# Side-chain preferences at a minibinder interface with GldH

A phenylalanine in a loop of the Bacteroidota gliding motility lipoprotein GldH lies against both the helix and the strands of a 66-residue minibinder. This document compares variants of that binder at the surrounding site. Every structure and outcome is a computed view of the interface, not a laboratory measurement.

Target sequence: MRTITLCLMMLALQLTSCDTDRIYEKNIELPKKLWLADSAIHFEFKLASSQKRYNLYYNIRNTRSYPFQNIYVRYNLNDTLGNLVSKELINQDLFDPKTGKPYGSGLGDIFDHQFTILKNHKFDQVGVYQFSLQHYMRPDTLKEIISVGMRLEEAQEISE

Starting binder: VDIDYRKYRVRESDLPGPVDVFEVDGVLFVRFDGETYTVEDLSDRYQAVVDIDEDRSETVRFVRRK

Predicted complex (target, then binder):
């Protein structure tokens, strides 16, 4: 009995090492779960190497009571000099359009989503980058959004 | 006073009868069956879906929650 318990605990420790690729992750909790259309959420992150490739994501945490099935989000990514690297208006489903079941991962009435923006991307220079997220839904005040965030991680090398 | 008012095109919807969707000062309203609701008022029974087409036309439809 204790031997099996010890092996399970050692296995759990190995699982926690899977997130070694994270360079930066931040989630901004929105007061009262309200995201105002005129209130872009801003992030800064620093790159120490321009020779590596990265994955960039934006994060959404919503409640089950979120009044839409989808979310339009615009991101802006600027380099250290303020030049545009990338921008896009992205539509993502937070709920399955056929069944209405929530997507994402979570427990109870809270669901986490991580949406890919850039995959295997090489930045041209080191330094501080600026990233912002703004909702483009129809009401100015978007309700039931708990937090908005970003994640930057090193991309894993692909075996040929 | 100036009131920001916008009427939306409504496509196939699970709501009963004719449906009007309109926005006043950044609040999205839904009128059907003689009553007016916010989208949030309906969120326990229905979800809105916003679609922006390539020509930038915008539609809203409602889907019954399961």
């Amino acid at each position: 009995m204790r031997t099996i318990t010890l092996c399970l605990m050692m296995l759990a420790l190995q699982l926690t090492s899977c997130d070694t690729d994270r360079i930066y992750e931040k989630n901004i909790e929105l007061p009262k779960k309200l995201w105002l259309a005129d209130s872009a959420i801003h992030f800064e992150f620093k790159l120490a190497s321009s020779q590596k490739r990265y994955n960039l994501y934006y994060n959404i945490r919503n409640t089950r009571s979120y009044p839409f099935q989808n979310i339009y989000v615009r991101y802006n990514l600027n380099d250290t000099l303020g030049n545009l690297v990338s921008k896009e208006l992205i539509n993502q489903d937070l709920f399955d359009p056929k069944t209405g079941k929530p997507y994402g991962s979570g427990l109870g009435d809270i669901f986490d989503h991580q949406f890919t923006i850039l995959k295997n991307h090489k930045f041209d220079q080191v330094g501080v980058y600026q990233f912002s997220l703004q909702h483009y839904m129809r009401p100015d005040t978007l309700k039931e959004i708990i937090s908005v965030g970003m994640r930057l991680e090193e991309a894993q090398e692909i075996s040929e | 006073v100036d009131i920001d008012y916008r009427k939306y095109r409504v496509r196939e919807s699970d709501l009963p009868g004719p449906v009007d969707v309109f926005e006043v000062d950044g609040v999205l309203f839904v009128r059907f069956d003689g009553e007016t609701y916010t989208v949030e008022d309906l969120s326990d029974r229905y979800q809105a879906v916003v679609d922006i087409d390539e020509d930038r036309s915008e539609t809203v439809r409602f889907v019954r929650r399961k």

Binder strand 4 makes backbone hydrogen bonds along the target from P67 to Y72, a stretch that includes the phenylalanine, F68. Binder helix 1 lies over target P67 and F68, while other binder residues meet a second target loop carrying R138 and D140. All mutations are in the binder, and each variant is built on the running best and compared with it.

## The helix and the flanking charged residues

E40V replaces a helix 1 glutamate that rests against target K143. Under E40V, predicted binding to the target is worse. The variant has no reliable pose from which to read new contacts. A short, neutral valine may suit the neighboring lysine less well, and its branched side chain is also less favorable in a helix.

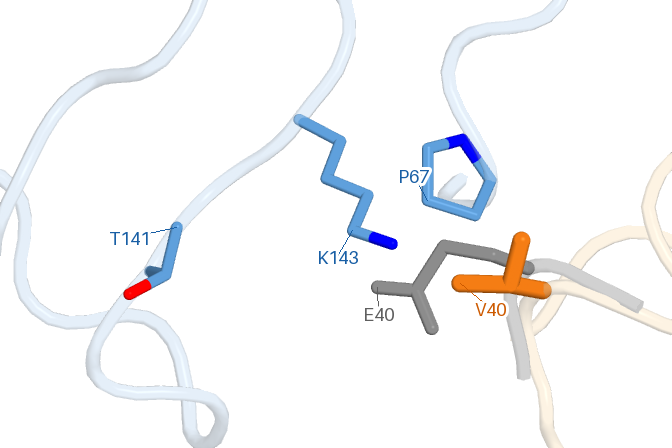
E40V is shown with the old side chain in gray, the new one in orange, and target P67, T141 and K143 in blue. Throughout, dashed lines are the polar contacts of just the one model drawn; the text counts only contacts that most of the models share.

S43D and E58V together change a helix serine lying against target P67 and a strand 5 glutamate that forms a salt bridge with target R138. Scoring the pair suggests far poorer binding. No dependable complex emerges. Placing a charge beside proline and removing the salt bridge could each be costly, but this variant cannot separate them.

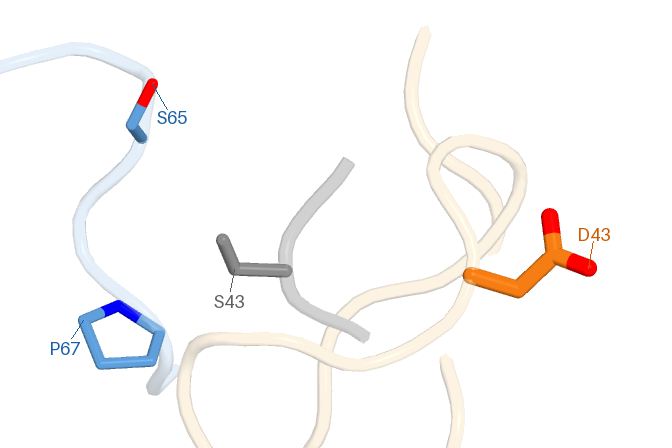
S43D is overlaid on the earlier pose beside target S65 and P67.

R65E reverses the charge of a binder loop arginine that hydrogen-bonds to the backbone of target R64 and Y66. The prediction is a large regression from the running best, with the binder's placement uncertain. Arginine can donate hydrogen bonds to backbone carbonyls and glutamate cannot, which probably accounts for the loss.

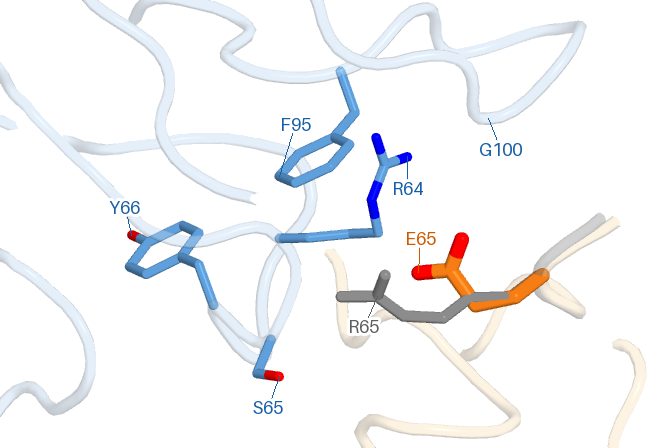
R65E is overlaid on the earlier pose near target R64, S65 and Y66.

## The surface around target F68 and Y72

Y8W enlarges a loop residue touching target R138. It comes with A48L, at a strand 4 alanine that contacts target F68 and shares backbone hydrogen bonds with P67 and Q69. The modelled affinity of this variant comes out far behind the running best, and its contacts are unresolved. Leucine may crowd the paired backbones, although the tryptophan could also be responsible.

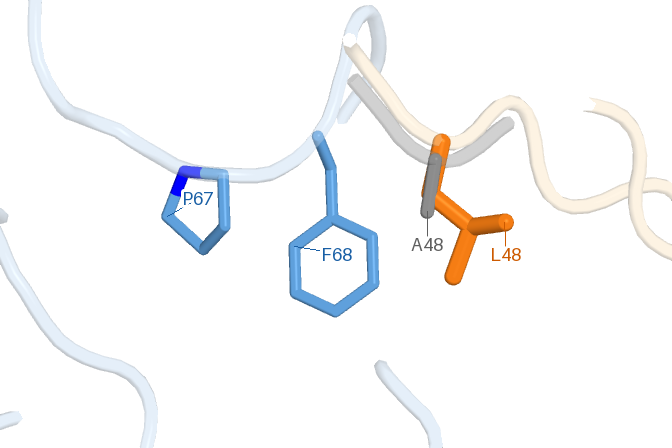
A48L is shown with target P67 and F68.

L28K puts a lysine on strand 2, where leucine lies against target F68. With this mutation, binding is expected to be much worse. No convincing pose is found. The likely cost is the exchange of a nonpolar partner for the ring for a positive charge, in the vicinity of the equally positive target R138.

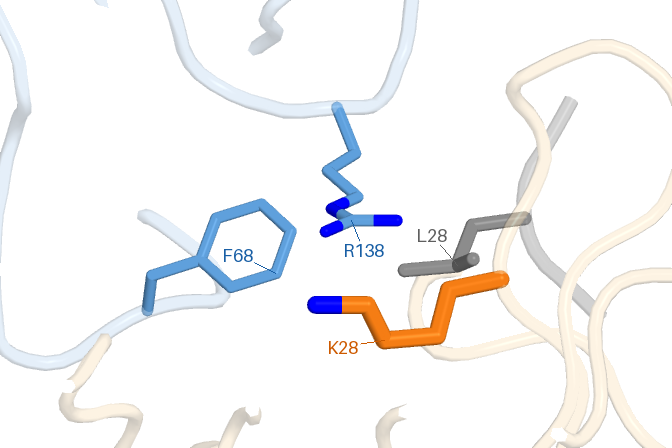
L28K is shown with target F68 and R138.

V39W and S43H introduce rings into helix 1, where the valine touches target P67 and F68 and the serine touches P67. The calculation suggests poorer binding and leaves the docking arrangement in doubt. The helix may sit too close to this target loop to accept larger side chains, though neither mutation is tested alone.

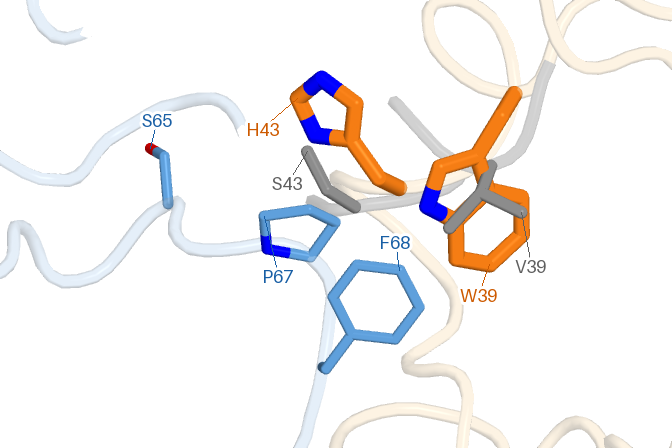
V39W and S43H are shown with target S65, P67 and F68.

D51Q neutralizes and lengthens a strand 4 aspartate that only grazes target Y72. This variant registers as a large predicted regression, without a trustworthy pose. So slight an original contact does not explain the result.

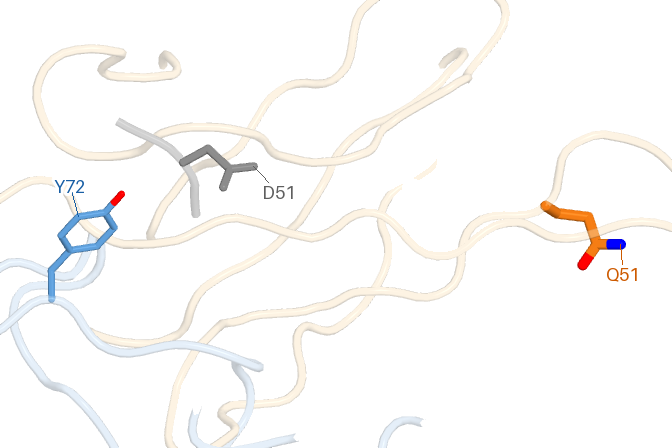
D51Q is overlaid on the earlier pose beside target Y72.

## The target's R138 loop and the R64 to Q69 stretch

Y8L substitutes leucine for the loop tyrosine resting on target R138. Its predicted affinity comes out ahead of the running best, and Y8L is carried forward. Binder L8 only brushes R138, while binder R6 now lies against that residue. The smaller side chain may let the binder loop settle differently around the arginine, but the contacts offer no firm explanation.

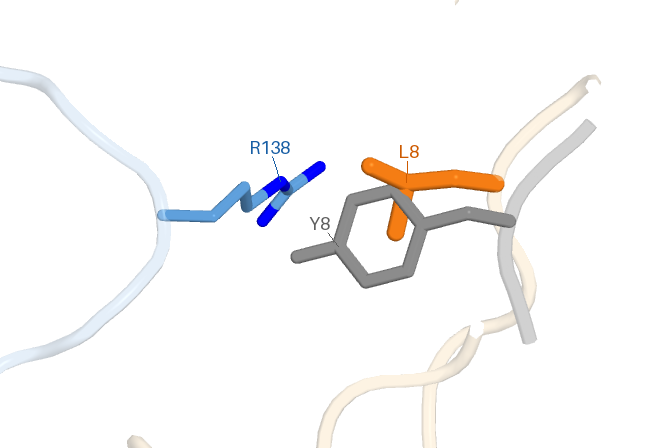
Y8L is shown with target R138.

E58V, now on its own, removes the strand 5 glutamate that forms a salt bridge with target R138. Under E58V, computed binding is far worse, and the binder cannot be placed with confidence. In this background E58 is the arginine's only salt-bridge partner on the binder, so its removal plausibly leaves target R138 and binder R6 close together with too little compensating charge.

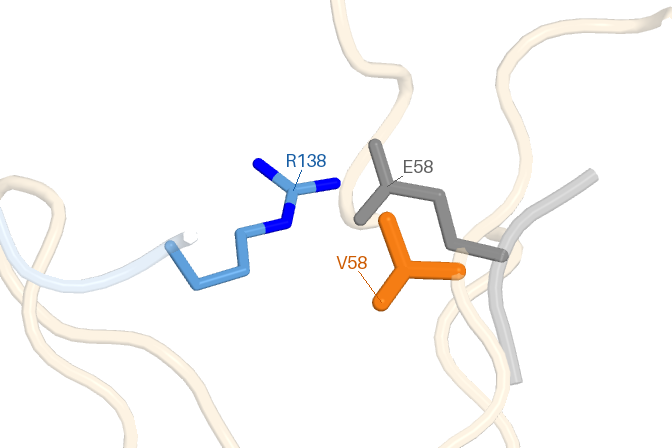
E58V is overlaid on the earlier pose beside target R138.

G26N adds a side chain to a loop glycine whose backbone hydrogen-bonds to that of target D140. Scoring G26N suggests much poorer binding, with no clear bound arrangement. Glycine may allow a close approach or a backbone conformation that asparagine cannot reproduce here.

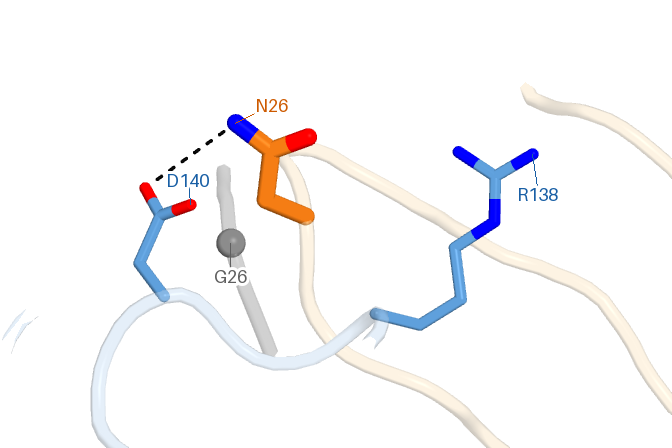
G26N is shown with target R138 and D140.

E58V is next combined with R65A. The glutamate pairs with target R138, and the arginine bonds to the backbone of target R64 and Y66 despite lying near the positive charge of R64. The computed result falls far below the running best, and the new contacts cannot be assigned. Both polar interactions are presumably lost, but E58V alone is already damaging in this background, so the share due to alanine is unknown.

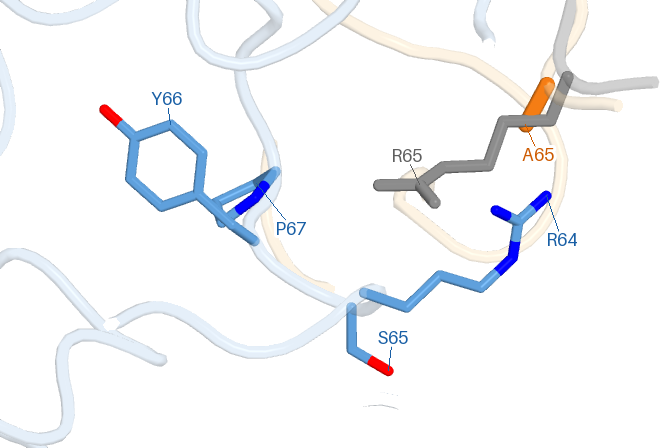
R65A is overlaid on the earlier pose near target R64, S65, Y66 and P67.

V49T exchanges a methyl group for a hydroxyl on a strand 4 valine that contacts target Q69. The expected affinity comes out far behind the running best, and no pose is well supported. Because the two side chains have nearly the same shape, added polarity is a likelier cause than crowding.

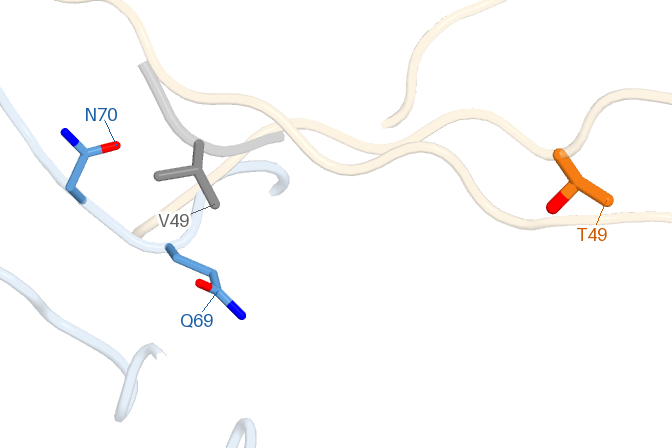
V49T is overlaid on the earlier pose beside target Q69 and N70.

Y46K replaces a strand 4 tyrosine in marginal contact with target P67, while R65Y replaces the arginine bonded to the backbone of target R64 and Y66. With both mutations, predicted binding is much worse and the interface is undefined. Tyrosine probably cannot reproduce the arginine's hydrogen bonds, in keeping with the other substitutions at position 65, although Y46K may contribute.

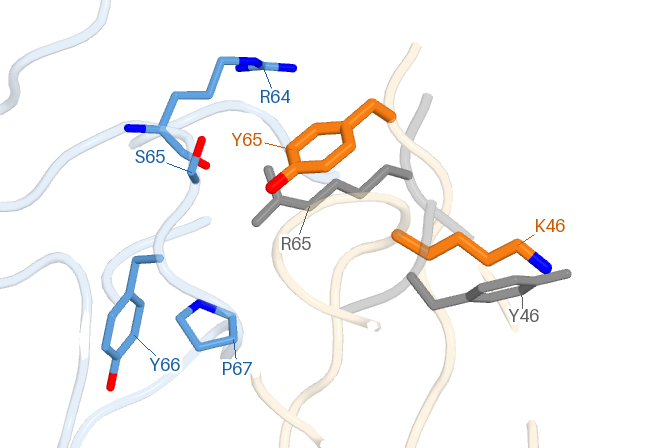
R65Y and Y46K are overlaid on the earlier pose near target R64, S65, Y66 and P67.

R6E reverses the charge of the binder arginine lying against target R138, and D20E lengthens a strand 1 residue with no persistent target contact. Evaluation of the pair suggests better binding, and both are carried forward. Binder E6 forms a salt bridge with R138 and binder E23 now rests against it too, while E20 still makes no lasting contact. Turning repulsion into attraction is the likely benefit, though no variant isolates R6E.

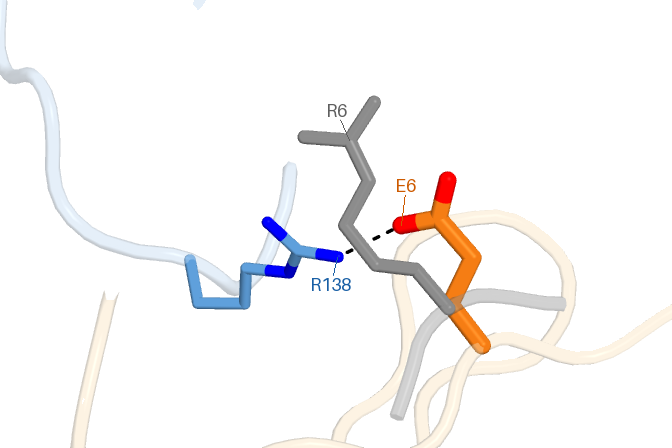
R6E is shown with target R138.

## Binder strands 4 and 5 and their neighbors

V39L lengthens the helix valine touching target P67 and F68. The accompanying I52L alters a strand 4 isoleucine that lies against target Y72 and makes a backbone hydrogen bond to it. The prediction is a large step back from the running best, with no secure pose. Both mutations preserve hydrophobicity, which suggests that shape matters at one or both positions.

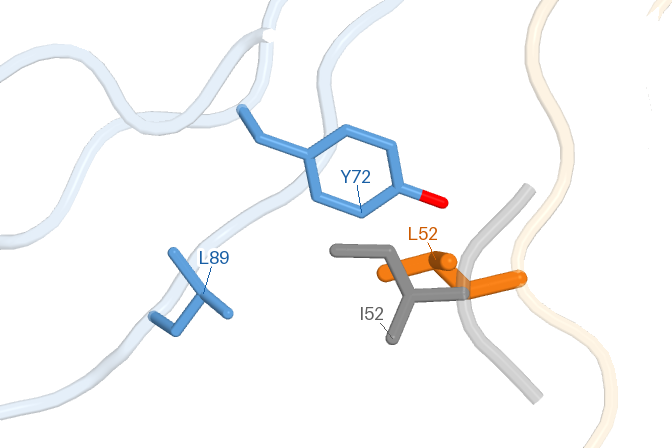
I52L is shown with target Y72 and L89.

I52L, at the same contact with target Y72, is then paired with E23Q. In the running best, this strand 1 glutamate forms a salt bridge with target R138 and lies near the negative D140. The variant's modelled affinity comes out far behind. Binder Q23 touches and hydrogen-bonds to R138, and L52 retains both interactions with Y72. Elsewhere, binder L8 loses contact with target R138, binder K66 loses a hydrogen bond to the backbone of target K98, and binder R65 is no longer near the charge of target R64. Losing the salt bridge may matter, as may the leucine shared with the previous variant.

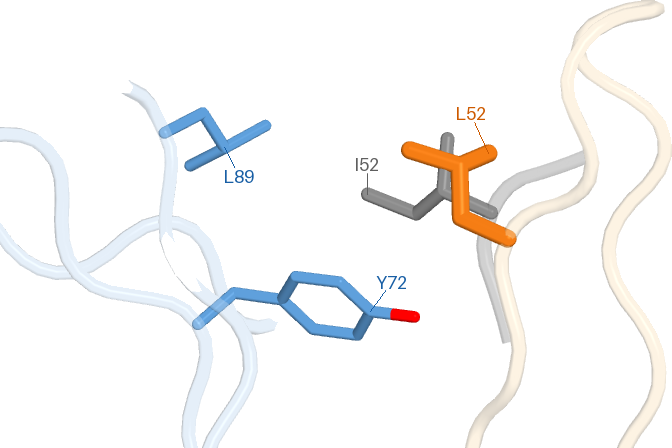
I52L is shown beside target Y72 and L89.

R65E is tested again on the current running best, where the arginine still bonds to the backbone of target R64 and Y66. Under R65E, binding is again predicted to be far worse, and the pose is unreliable. Any attraction between glutamate and target R64 apparently fails to make up for those hydrogen bonds.

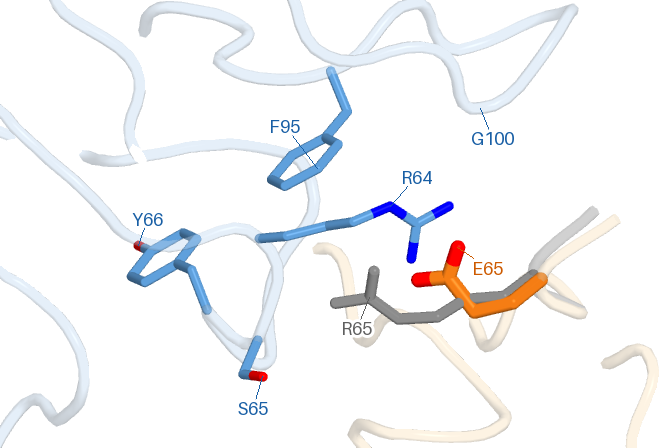
R65E is overlaid on the earlier pose near target R64, Y66 and F95.

Y5G removes a loop tyrosine with no stable target contact, and E58V again removes the glutamate that touches and pairs with target R138. Scoring this combination suggests better binding, and both mutations are kept. Binder G5 makes no consistent contact and V58 only skims R138. Binder L28 gains contact with target P139, binder R56 approaches the like-charged target R74, and binder R65 is no longer close to the charge of target R64. With E6 and E23 now paired with R138, E58 may have become dispensable. Y5G could also contribute, so valine itself is not shown to be beneficial.

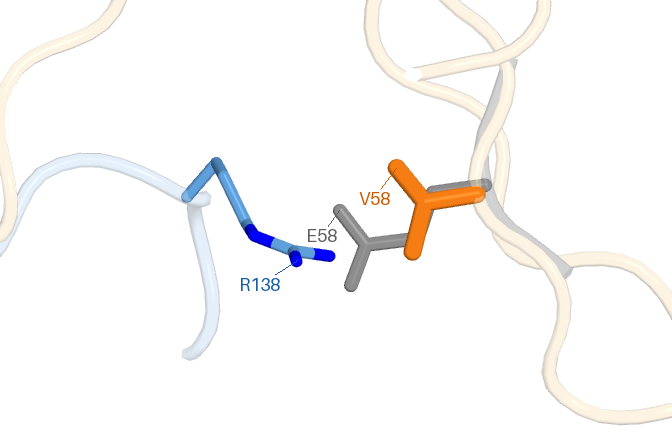
E58V is shown with target R138.

Q47I and A48Q change adjacent residues of strand 4. The glutamine hydrogen-bonds to the backbone of target Y66 and F68 and nestles among P67, F68, Q69 and F95. The alanine touches F68 and pairs with the backbone of P67 and Q69. Predicted affinity comes out far behind the running best, without a credible pose. Isoleucine cannot make side-chain hydrogen bonds, and glutamine may be too large for position 48, as leucine may have been. Either could explain the loss.

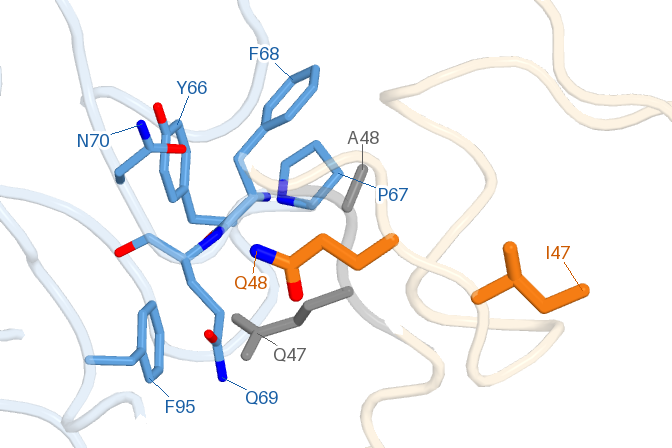
Q47I and A48Q are overlaid on the earlier pose near target Y66, P67, F68, Q69 and F95.

## The interface as a whole

The best design overall carries Y5G, R6E, Y8L, D20E and E58V. It is predicted to bind far better than the starting binder, and its interface is modelled with confidence.

Final binder: VDIDGEKLRVRESDLPGPVEVFEVDGVLFVRFDGETYTVEDLSDRYQAVVDIDEDRSVTVRFVRRK

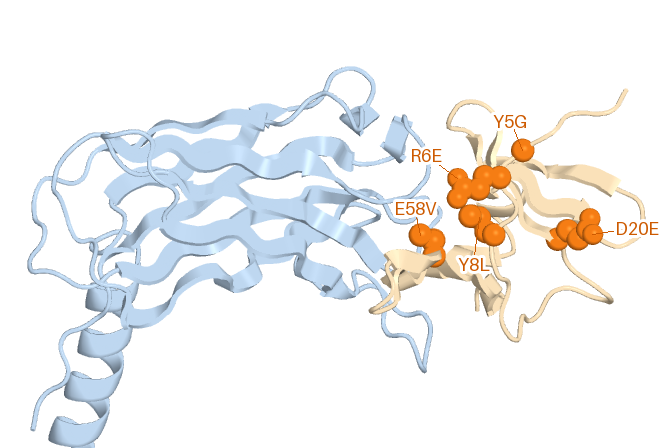
The final complex is shown with the target in pale blue, the binder in pale orange, and side chains that differ from the start as orange spheres.

The predictions favor a binder whose strand 4 runs closely along target P67 to Y72, with a hydrogen-bonding glutamine at position 47, a small residue at 48, and nonpolar, beta-branched side chains at 49, 50 and 52. Binder L28 and V39 complete the hydrophobic surroundings of target F68. Glycine at binder position 26 suits the backbone contact with target D140, and arginine at 65 suits the backbone of target R64 and Y66. Binder E40 and D51 are also preferred to the replacements tried, the latter for no evident reason. Support for positions 39, 47, 48 and 52 comes from paired mutations, and for position 50 from modelled contacts alone.

Around target R138, the predictions favor acidic partners, supplied here by binder E6 and E23, and leucine over tyrosine at position 8. They disfavor leaving that arginine without a salt bridge, introducing charge at binder position 28 or polarity at 49, adding bulk against target P67 and F68, and giving up the side chains that hydrogen-bond to the target's loop backbone.